Side-chain edits in a minibinder against a Stenotrophomonas SCP2 domain-containing protein

The target is an SCP2 domain-containing protein from Stenotrophomonas.

Target sequence: MDLVDHPAPEANWDRFYDLEDRLAAGFQAACANEACVPRRFLWPMQLRCSVQAQDGSMAACIWVVAGSDLRVRAAGSIEPDVVVWRCVLPIPPGLGVDAFHAALDVAEPLRVRLPGASASLLQGLRRCLAKPGTAS

Starting binder sequence: NNMSVEEAKALFKRIIRVSDRASPEGQELLEKMQLTLVVFFRFAEVVKDSPELLLKVPEGFAEPLNKIIAKVEEMEREQQ

Predicted complex (target, then binder):
Amino acid sequence: MDLVDHPAPEANWDRFYDLEDRLAAGFQAACANEACVPRRFLWPMQLRCSVQAQDGSMAACIWVVAGSDLRVRAAGSIEPDVVVWRCVLPIPPGLGVDAFHAALDVAEPLRVRLPGASASLLQGLRRCLAKPGTAS
Amino acid sequence: NNMSVEEAKALFKRIIRVSDRASPEGQELLEKMQLTLVVFFRFAEVVKDSPELLLKVPEGFAEPLNKIIAKVEEMEREQQ
Repeated sequence: MDLVDHPAPEANWDRFYDLEDRLAAGFQAACANEACVPRRFLWPMQLRCSVQAQDGSMAACIWVVAGSDLRVRAAGSIEPDVVVWRCVLPIPPGLGVDAFHAALDVAEPLRVRLPGASASLLQGLRRCLAKPGTAS
Repeated sequence: NNMSVEEAKALFKRIIRVSDRASPEGQELLEKMQLTLVVFFRFAEVVKDSPELLLKVPEGFAEPLNKIIAKVEEMEREQQ
């Protein structure tokens, strides 16, 4: 089940979109000026989280990030080059949806280490972005 | 092709808000539009510091962006 639908729509959409916006702002602050991937403009496209409907626990969160560059070909033409990362975030098993949102209800949620996680969200993101992206 | 970085950021937010993120088809359309727009973010950023690059832009370079703007406007009308 998608996190935005659990336990009920509308109120969940509001808190999820607010969290996504705050995470995106933290991402842009941390990765500005090629700080995370050289030569690429990085944009956080989507946060996708899933929930186990039976017990309301977090299953996984994947953050889809795009990186673009412009290449100048030998003929002098400009061609875009886009790569995508699908970053699995450090979400501890068994964390409930309400506890997930409560732990991230802070100004800089990207710096949070969720209870039982081995790394902060930002640390997990930086490890993911250090790998090659997938050509799009 | 006179869209500013701030106008592109606003368009990006509009794309997210009109998209059906619950369906696979809506997710695919959203991702395609986002990937296209990310190119134009980078282009706007680069051209700001190197305006001579405008001379190297191929004909029709802005067409995908114009199609996205038109599609978003259509989707917004359908949701009113």

All structures and changes in binding described here are computed predictions, and none has been checked by experiment.

1. Here, changing arginine 21 to glutamate in the starting binder, our first template, is predicted to lower binding sharply. Arg21, on helix 1, forms a salt bridge with target Glu20 and a hydrogen bond to the backbone of target Leu47. The variant has no reliable bound structure. A likely reason is that glutamate can supply neither interaction and brings a negative charge toward Glu20.

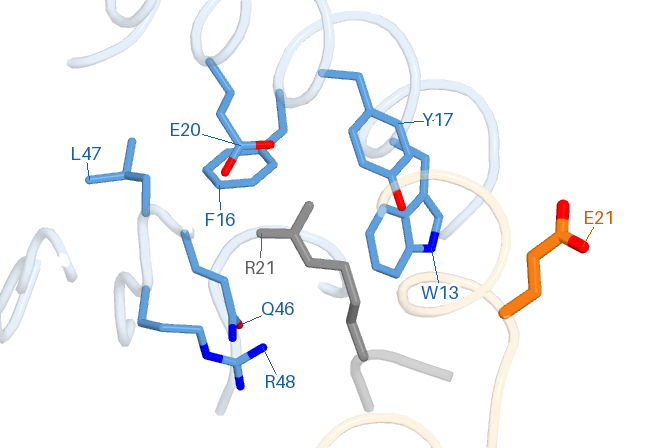
Arginine 21 (gray) to glutamate (orange), with the variant overlaid on the template's pose and target residues including Glu20, Leu47 and Arg48 in blue. Only one of the repeated predictions is pictured each time, with dashes for its possible hydrogen bonds; the discussion ignores those that don't recur across predictions.

2. For the glutamate 31 to serine variant, we'd expect binding to be much weaker than the template's. Glu31 reaches from helix 2 to form a salt bridge with target Arg86. Serine is short and neutral, so it probably leaves that arginine without a partner, though the complex is too uncertain to show this.

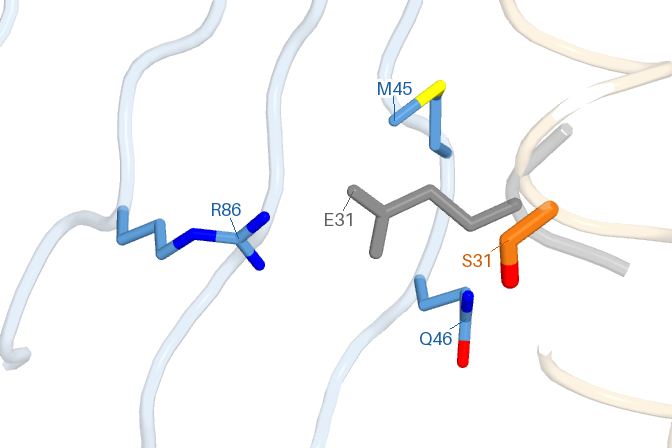
Glutamate 31 to serine, overlaid on the template's pose, with target Met45, Gln46 and Arg86.

3. As a variant of the template, valine 46 to leucine is predicted to be about as effective a binder. Both side chains rest against target Leu70 from helix 2. The extra carbon seems to be accommodated without adding anything useful, and the template keeps valine.

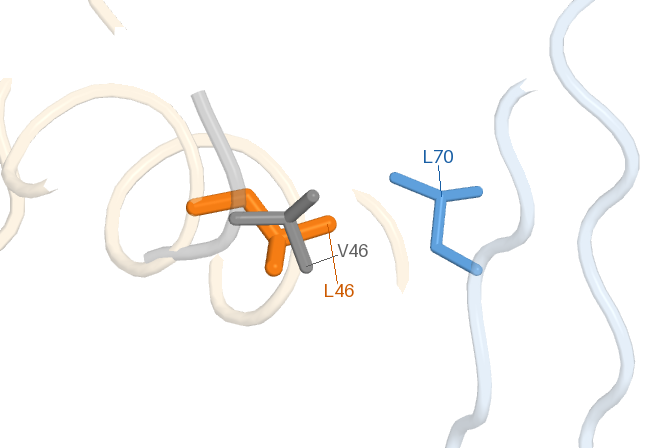
Valine 46 to leucine, beside target Leu70.

4. Here valine 38 to serine greatly lowers predicted binding. Val38, on helix 2, sits against target Trp43, Ala66 and Ser68. The variant cannot be placed on the target with confidence, but a small hydroxyl-bearing side chain would plausibly cover this largely nonpolar patch poorly and be costly to remove from water.

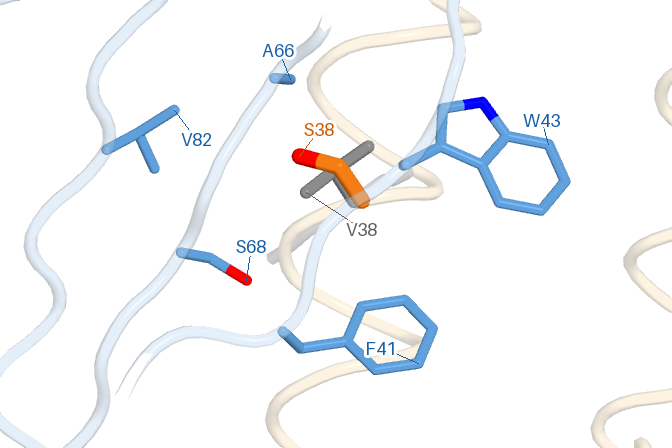
Valine 38 to serine, with target Phe41, Trp43, Ala66 and Ser68.

5. For glutamine 34 to histidine, we'd expect far weaker binding than the template's. Gln34, on helix 2, lies against target Met45 and hydrogen bonds to its backbone and to target Gln46. Histidine can form hydrogen bonds too, but its rigid ring may not reach where the flexible amide does. No dependable complex emerges to test that idea.

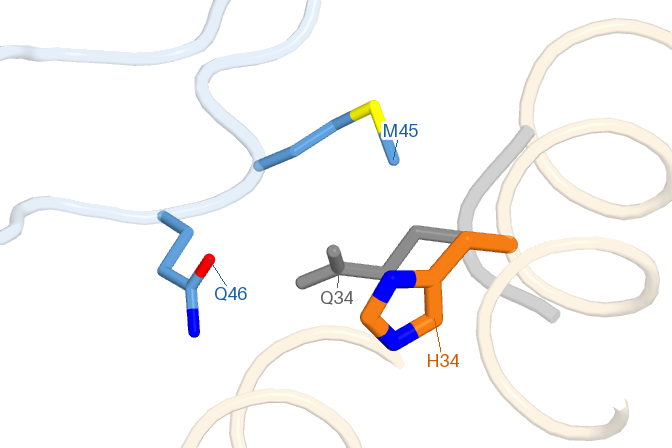
Glutamine 34 to histidine, with target Met45 and Gln46.

6. Arginine 21 to proline is modelled as a much weaker binder, with no well-defined placement on the target. Proline cannot replace the salt bridge to target Glu20 or the hydrogen bond to target Leu47. It also lacks a backbone NH and may distort helix 1, although the glutamate result suggests that losing arginine could be trouble enough.

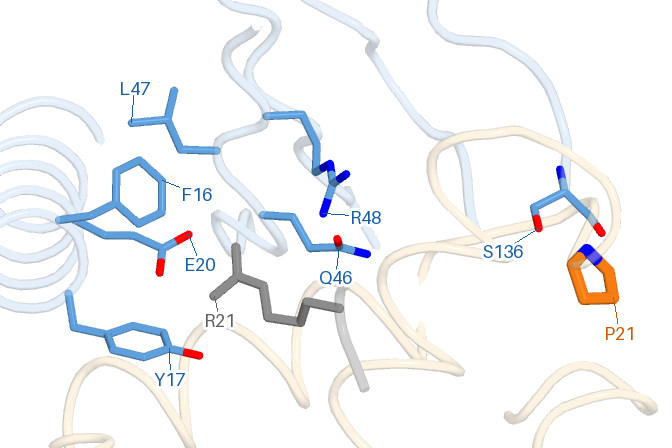
Arginine 21 to proline, overlaid on the template's pose, with target Glu20, Leu47 and Arg48.

7. Here glutamine 34 to tyrosine together with phenylalanine 41 to leucine is predicted to cut binding severely. The first edit removes the amide that bonds to target Met45 and Gln46. The second removes a helix 2 ring that lies against the target's own Phe41 and Trp43. Either loss could matter, and with the bound arrangement unresolved, neither can be singled out.

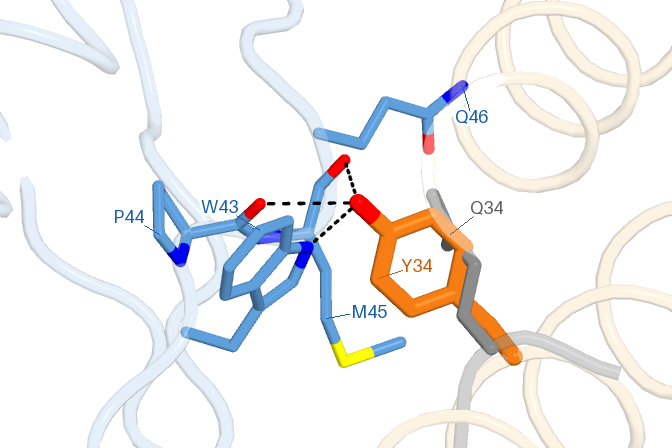
Glutamine 34 to tyrosine, with target Trp43, Pro44, Met45 and Gln46.

8. For the variant combining arginine 21 to threonine and valine 39 to tyrosine, we'd expect binding to fall far below the template's. Threonine lacks the reach and charge that arginine uses at target Glu20, while tyrosine adds bulk where Val39 meets target Pro80. No convincing complex results. Other replacements of Arg21 do badly alone, so this says little about position 39.

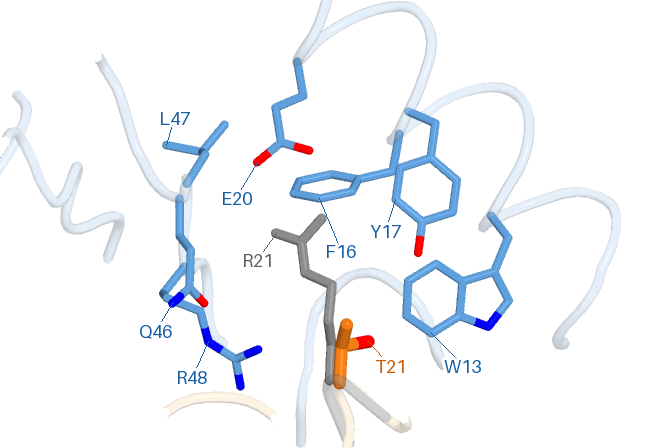
Arginine 21 to threonine, overlaid on the template's pose, with target Glu20, Leu47 and Arg48.

9. Valine 38 to histidine plus glutamate 45 to methionine gives a far weaker predicted binder. Binder Glu45 only grazes target Phe41, whereas Val38 is seated against target Trp43 and Ala66. As with serine, a polar group at position 38 is the natural suspect, but the edits come together and the binding geometry is uncertain.

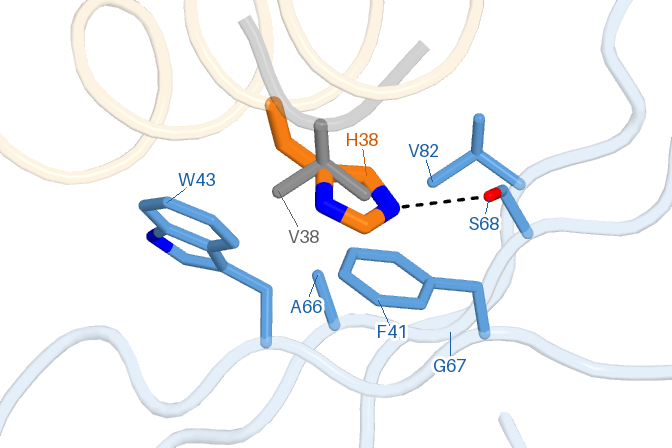
Valine 38 to histidine, with target Phe41, Trp43, Ala66 and Ser68.

10. Here leucine 35 to tryptophan lowers computed binding steeply. Leu35, on helix 2, makes a hydrophobic contact with target Met45. Tryptophan is also hydrophobic, so size and shape are the likelier problem: its broad, rigid ring may hold the surfaces apart. The variant yields no trustworthy structure to confirm this.

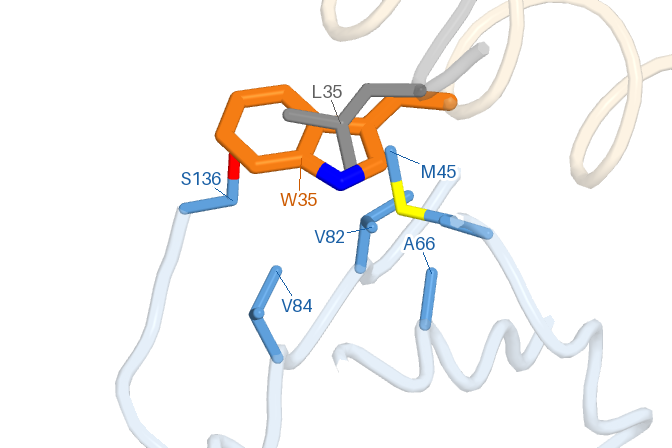
Leucine 35 to tryptophan, with target Met45, Ala66, Val82 and Val84.

11. For glutamine 34 to isoleucine, we'd expect much weaker binding than the template's. Isoleucine might still touch target Met45, but its side chain cannot hydrogen bond to that backbone or to target Gln46. As with histidine, no clear binding mode appears, suggesting that this template depends on the reach and bonding pattern of the amide.

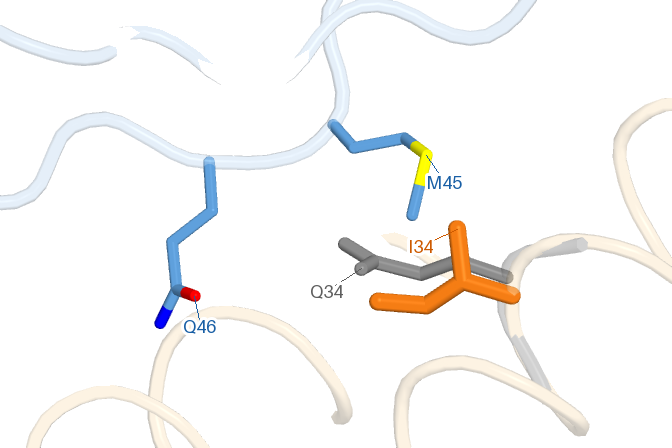
Glutamine 34 to isoleucine, with target Met45 and Gln46.

12. As a variant of the template, lysine 9 to glutamate with arginine 42 to histidine is a stronger predicted binder. Position 9, on helix 1, touches target Trp43 with either side chain. On helix 2, His42 keeps arginine's packing against target Phe41, Ser68, Asp69 and Leu70. It trades a salt bridge to target Asp69 and a hydrogen bond to the target's Arg39 backbone for hydrogen bonds to the side chain and backbone of Ser68. Elsewhere, binder Arg17 pairs with target Asp21, and binder Val38 gains contact with target Phe41. The compact histidine may let the helix settle better, but the charge reversal at position 9 could also contribute. Both edits enter the template.

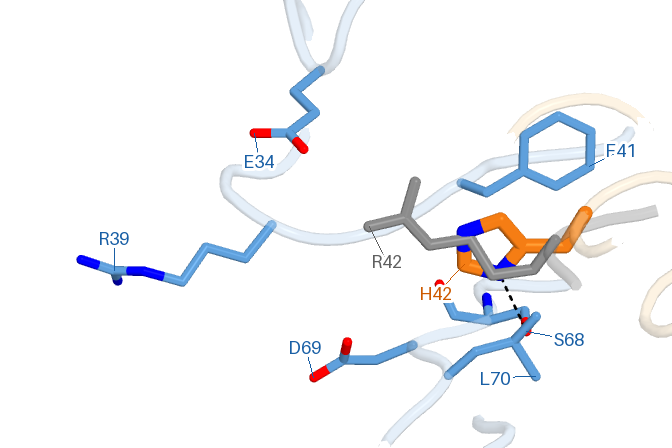
Arginine 42 to histidine, with target Arg39, Phe41, Ser68, Asp69 and Leu70.

13. Here arginine 21 to tyrosine with phenylalanine 41 to tyrosine is predicted to lower binding greatly from the new template's level. Binder Tyr41 still meets target Phe41 and Trp43, but Tyr21 finds no lasting partner where arginine engaged target Phe16, Glu20 and Leu47. The binder also loses contacts from Glu9 to target Trp43, Arg17 to target Asp21 and Gln27 to target Arg48. This points toward position 21, without excluding a cost from the new hydroxyl at 41.

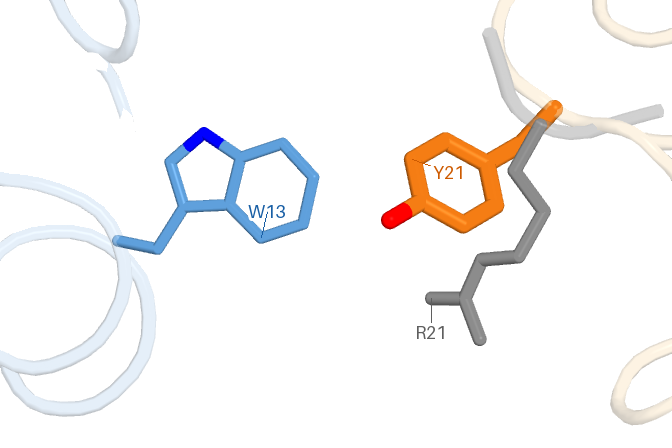
Arginine 21 to tyrosine, with the template overlaid on the variant's pose and target Trp13 shown.

14. For leucine 30 to asparagine combined with glutamate 31 to asparagine, we'd expect far weaker binding than the template's. Asn30 gives up leucine's contact with target Gln46. Asn31 stays against target Met45 and hydrogen bonds to Gln46, but loses the salt bridges that Glu31 makes in this template to target Arg48 and Arg86. Binder Phe12 also leaves target Trp43 and Met45, and new salt bridges from helix 1 apparently do not compensate. A need for negative charge at 31 would fit the serine result too, though position 30 may share the blame.

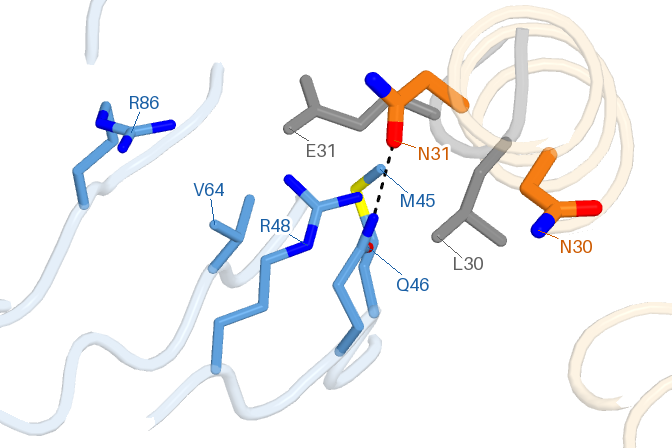
Leucine 30 and glutamate 31 each to asparagine, with target Met45, Gln46, Arg48 and Arg86.

15. Glutamine 34 to phenylalanine plus valine 38 to phenylalanine makes a weaker binder in the prediction. Both rings find surface to cover: Phe34 lies on target Trp43 and Met45, and Phe38 keeps valine's partners while adding target Gly67 and Ser68. However, the Gln34 hydrogen bonds disappear, binder Phe12 leaves target Met45, and binder Arg21 releases target Glu20 and Leu47. The extra packing, even with new bonds from binder Ser19 to target Gln46 and Arg48, seems not to repay those losses.

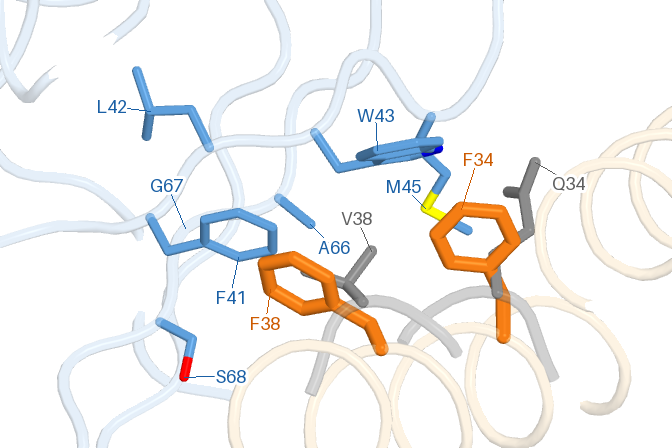
Glutamine 34 and valine 38 each to phenylalanine, with target Phe41, Trp43, Met45 and Ala66.

16. Here phenylalanine 12 to isoleucine lowers predicted binding. From helix 1, Phe12 spans target Trp43 and Met45, while Ile12 reaches only Trp43. Binder Val38 also loses touch with target Phe41. Hydrophobic character alone appears insufficient here, probably because it takes the length and flat face of a ring to cover the patch.

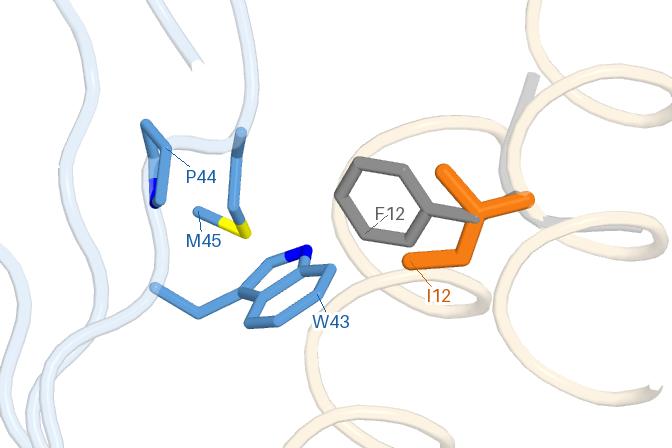
Phenylalanine 12 to isoleucine, with target Trp43, Pro44 and Met45.

17. For phenylalanine 12 to isoleucine paired with histidine 42 to tryptophan, we'd expect binding to be much weaker than the template's. The drop exceeds that for Ile12 alone, so tryptophan appears to add its own penalty. Its larger ring may not preserve the hydrogen bonds from His42 to target Ser68, although the modelled complex is too doubtful to inspect.

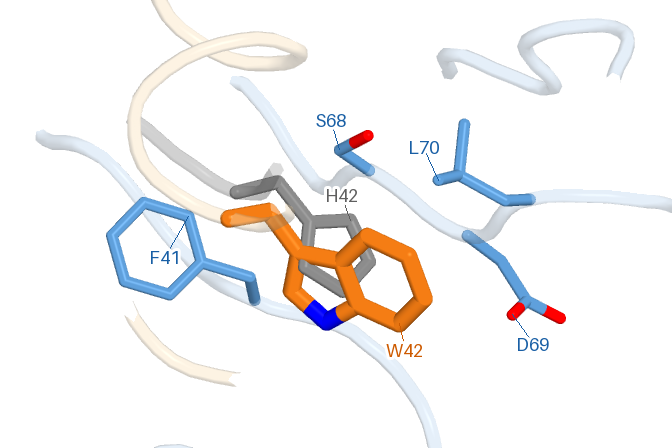
Histidine 42 to tryptophan, with target Phe41, Ser68, Asp69 and Leu70.

18. As a variant of the template, isoleucine 16 to serine is predicted to be a stronger binder. Ile16, on helix 1, leans on target Tyr17. Ser16 instead hydrogen bonds to the backbone of target Met45 and, through both its side chain and backbone, to target Gln46. Its neighbours rearrange too: binder Ser19 bonds to target Arg48, and binder Asp20 to target Tyr17. Binder Arg17 loses its salt bridge to target Asp21, while binder Arg21 gives up its bonds to target Glu20 and Leu47 and touches target Trp13. The smaller residue may let helix 1 settle into a polar network that outweighs those losses. Ser16 joins the template.

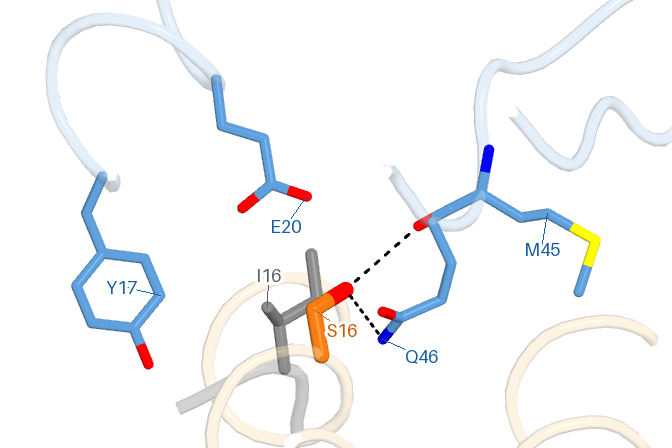
Isoleucine 16 to serine, with target Tyr17, Glu20, Met45 and Gln46.

19. Here proline 58 to leucine raises predicted binding. Position 58 is on helix 3 and has no persistent contact with the target as either residue. Binder Phe43 picks up target Leu70, while binder Val57 loses target Ile78, an exchange that does not clearly explain the gain. Leucine may favor a more regular helix and so help indirectly. The edit is kept.

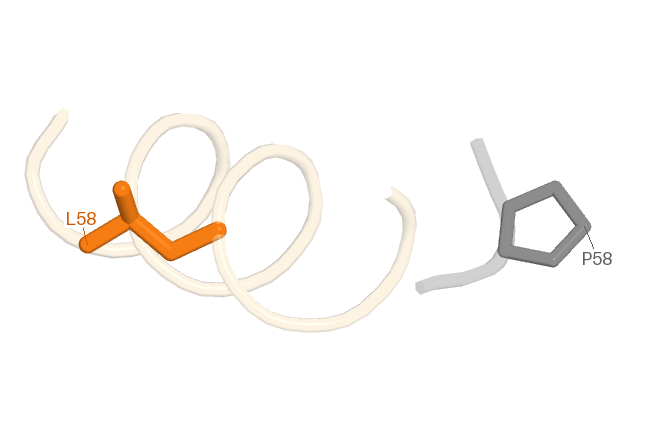
Proline 58 to leucine, with the template overlaid on the variant's pose and no target residue near enough to show.

The best design overall is variant 19, which carries lysine 9 to glutamate, isoleucine 16 to serine, arginine 42 to histidine and proline 58 to leucine. It is predicted to bind far better than the starting binder, and its interface is modelled with confidence.

Final binder sequence: NNMSVEEAEALFKRISRVSDRASPEGQELLEKMQLTLVVFFHFAEVVKDSPELLLKVLEGFAEPLNKIIAKVEEMEREQQ

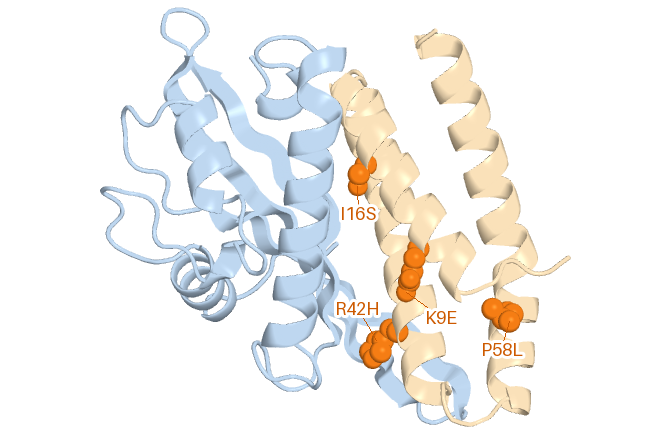
The whole final complex, with the target in pale blue, the binder in pale orange and the side chains that differ from the start as orange spheres.

For this target, the predictions favor a well-fitted nonpolar surface over its Phe41, Trp43, Met45 and Ala66. The binder supplies this with aromatic rings at 12 and 41, leucine at 35 and valine at 38. Binder Val39 extends the surface to target Pro80, and binder Phe43 to target Leu70 and Ile78.

Around that surface, they favor a small hydrogen-bonding residue at 16 for the target's Met45 backbone and Gln46, supported by binder Ser19 and Asp20, and an acidic residue at 31 facing target Arg86. Histidine at 42 suits target Ser68, though its advantage over arginine is seen only alongside Glu9. Away from the interface, leucine is preferred to proline at 58.

The predictions argue against polar side chains at 38, tryptophan at 35 or 42, and swapping the ring at 12 for isoleucine. Every variant that replaces binder Arg21 or Gln34 also fares worse, so keeping both is the cautious choice. Neither is among the final design's main contacts, however, so their importance may depend on how the binder sits on the target.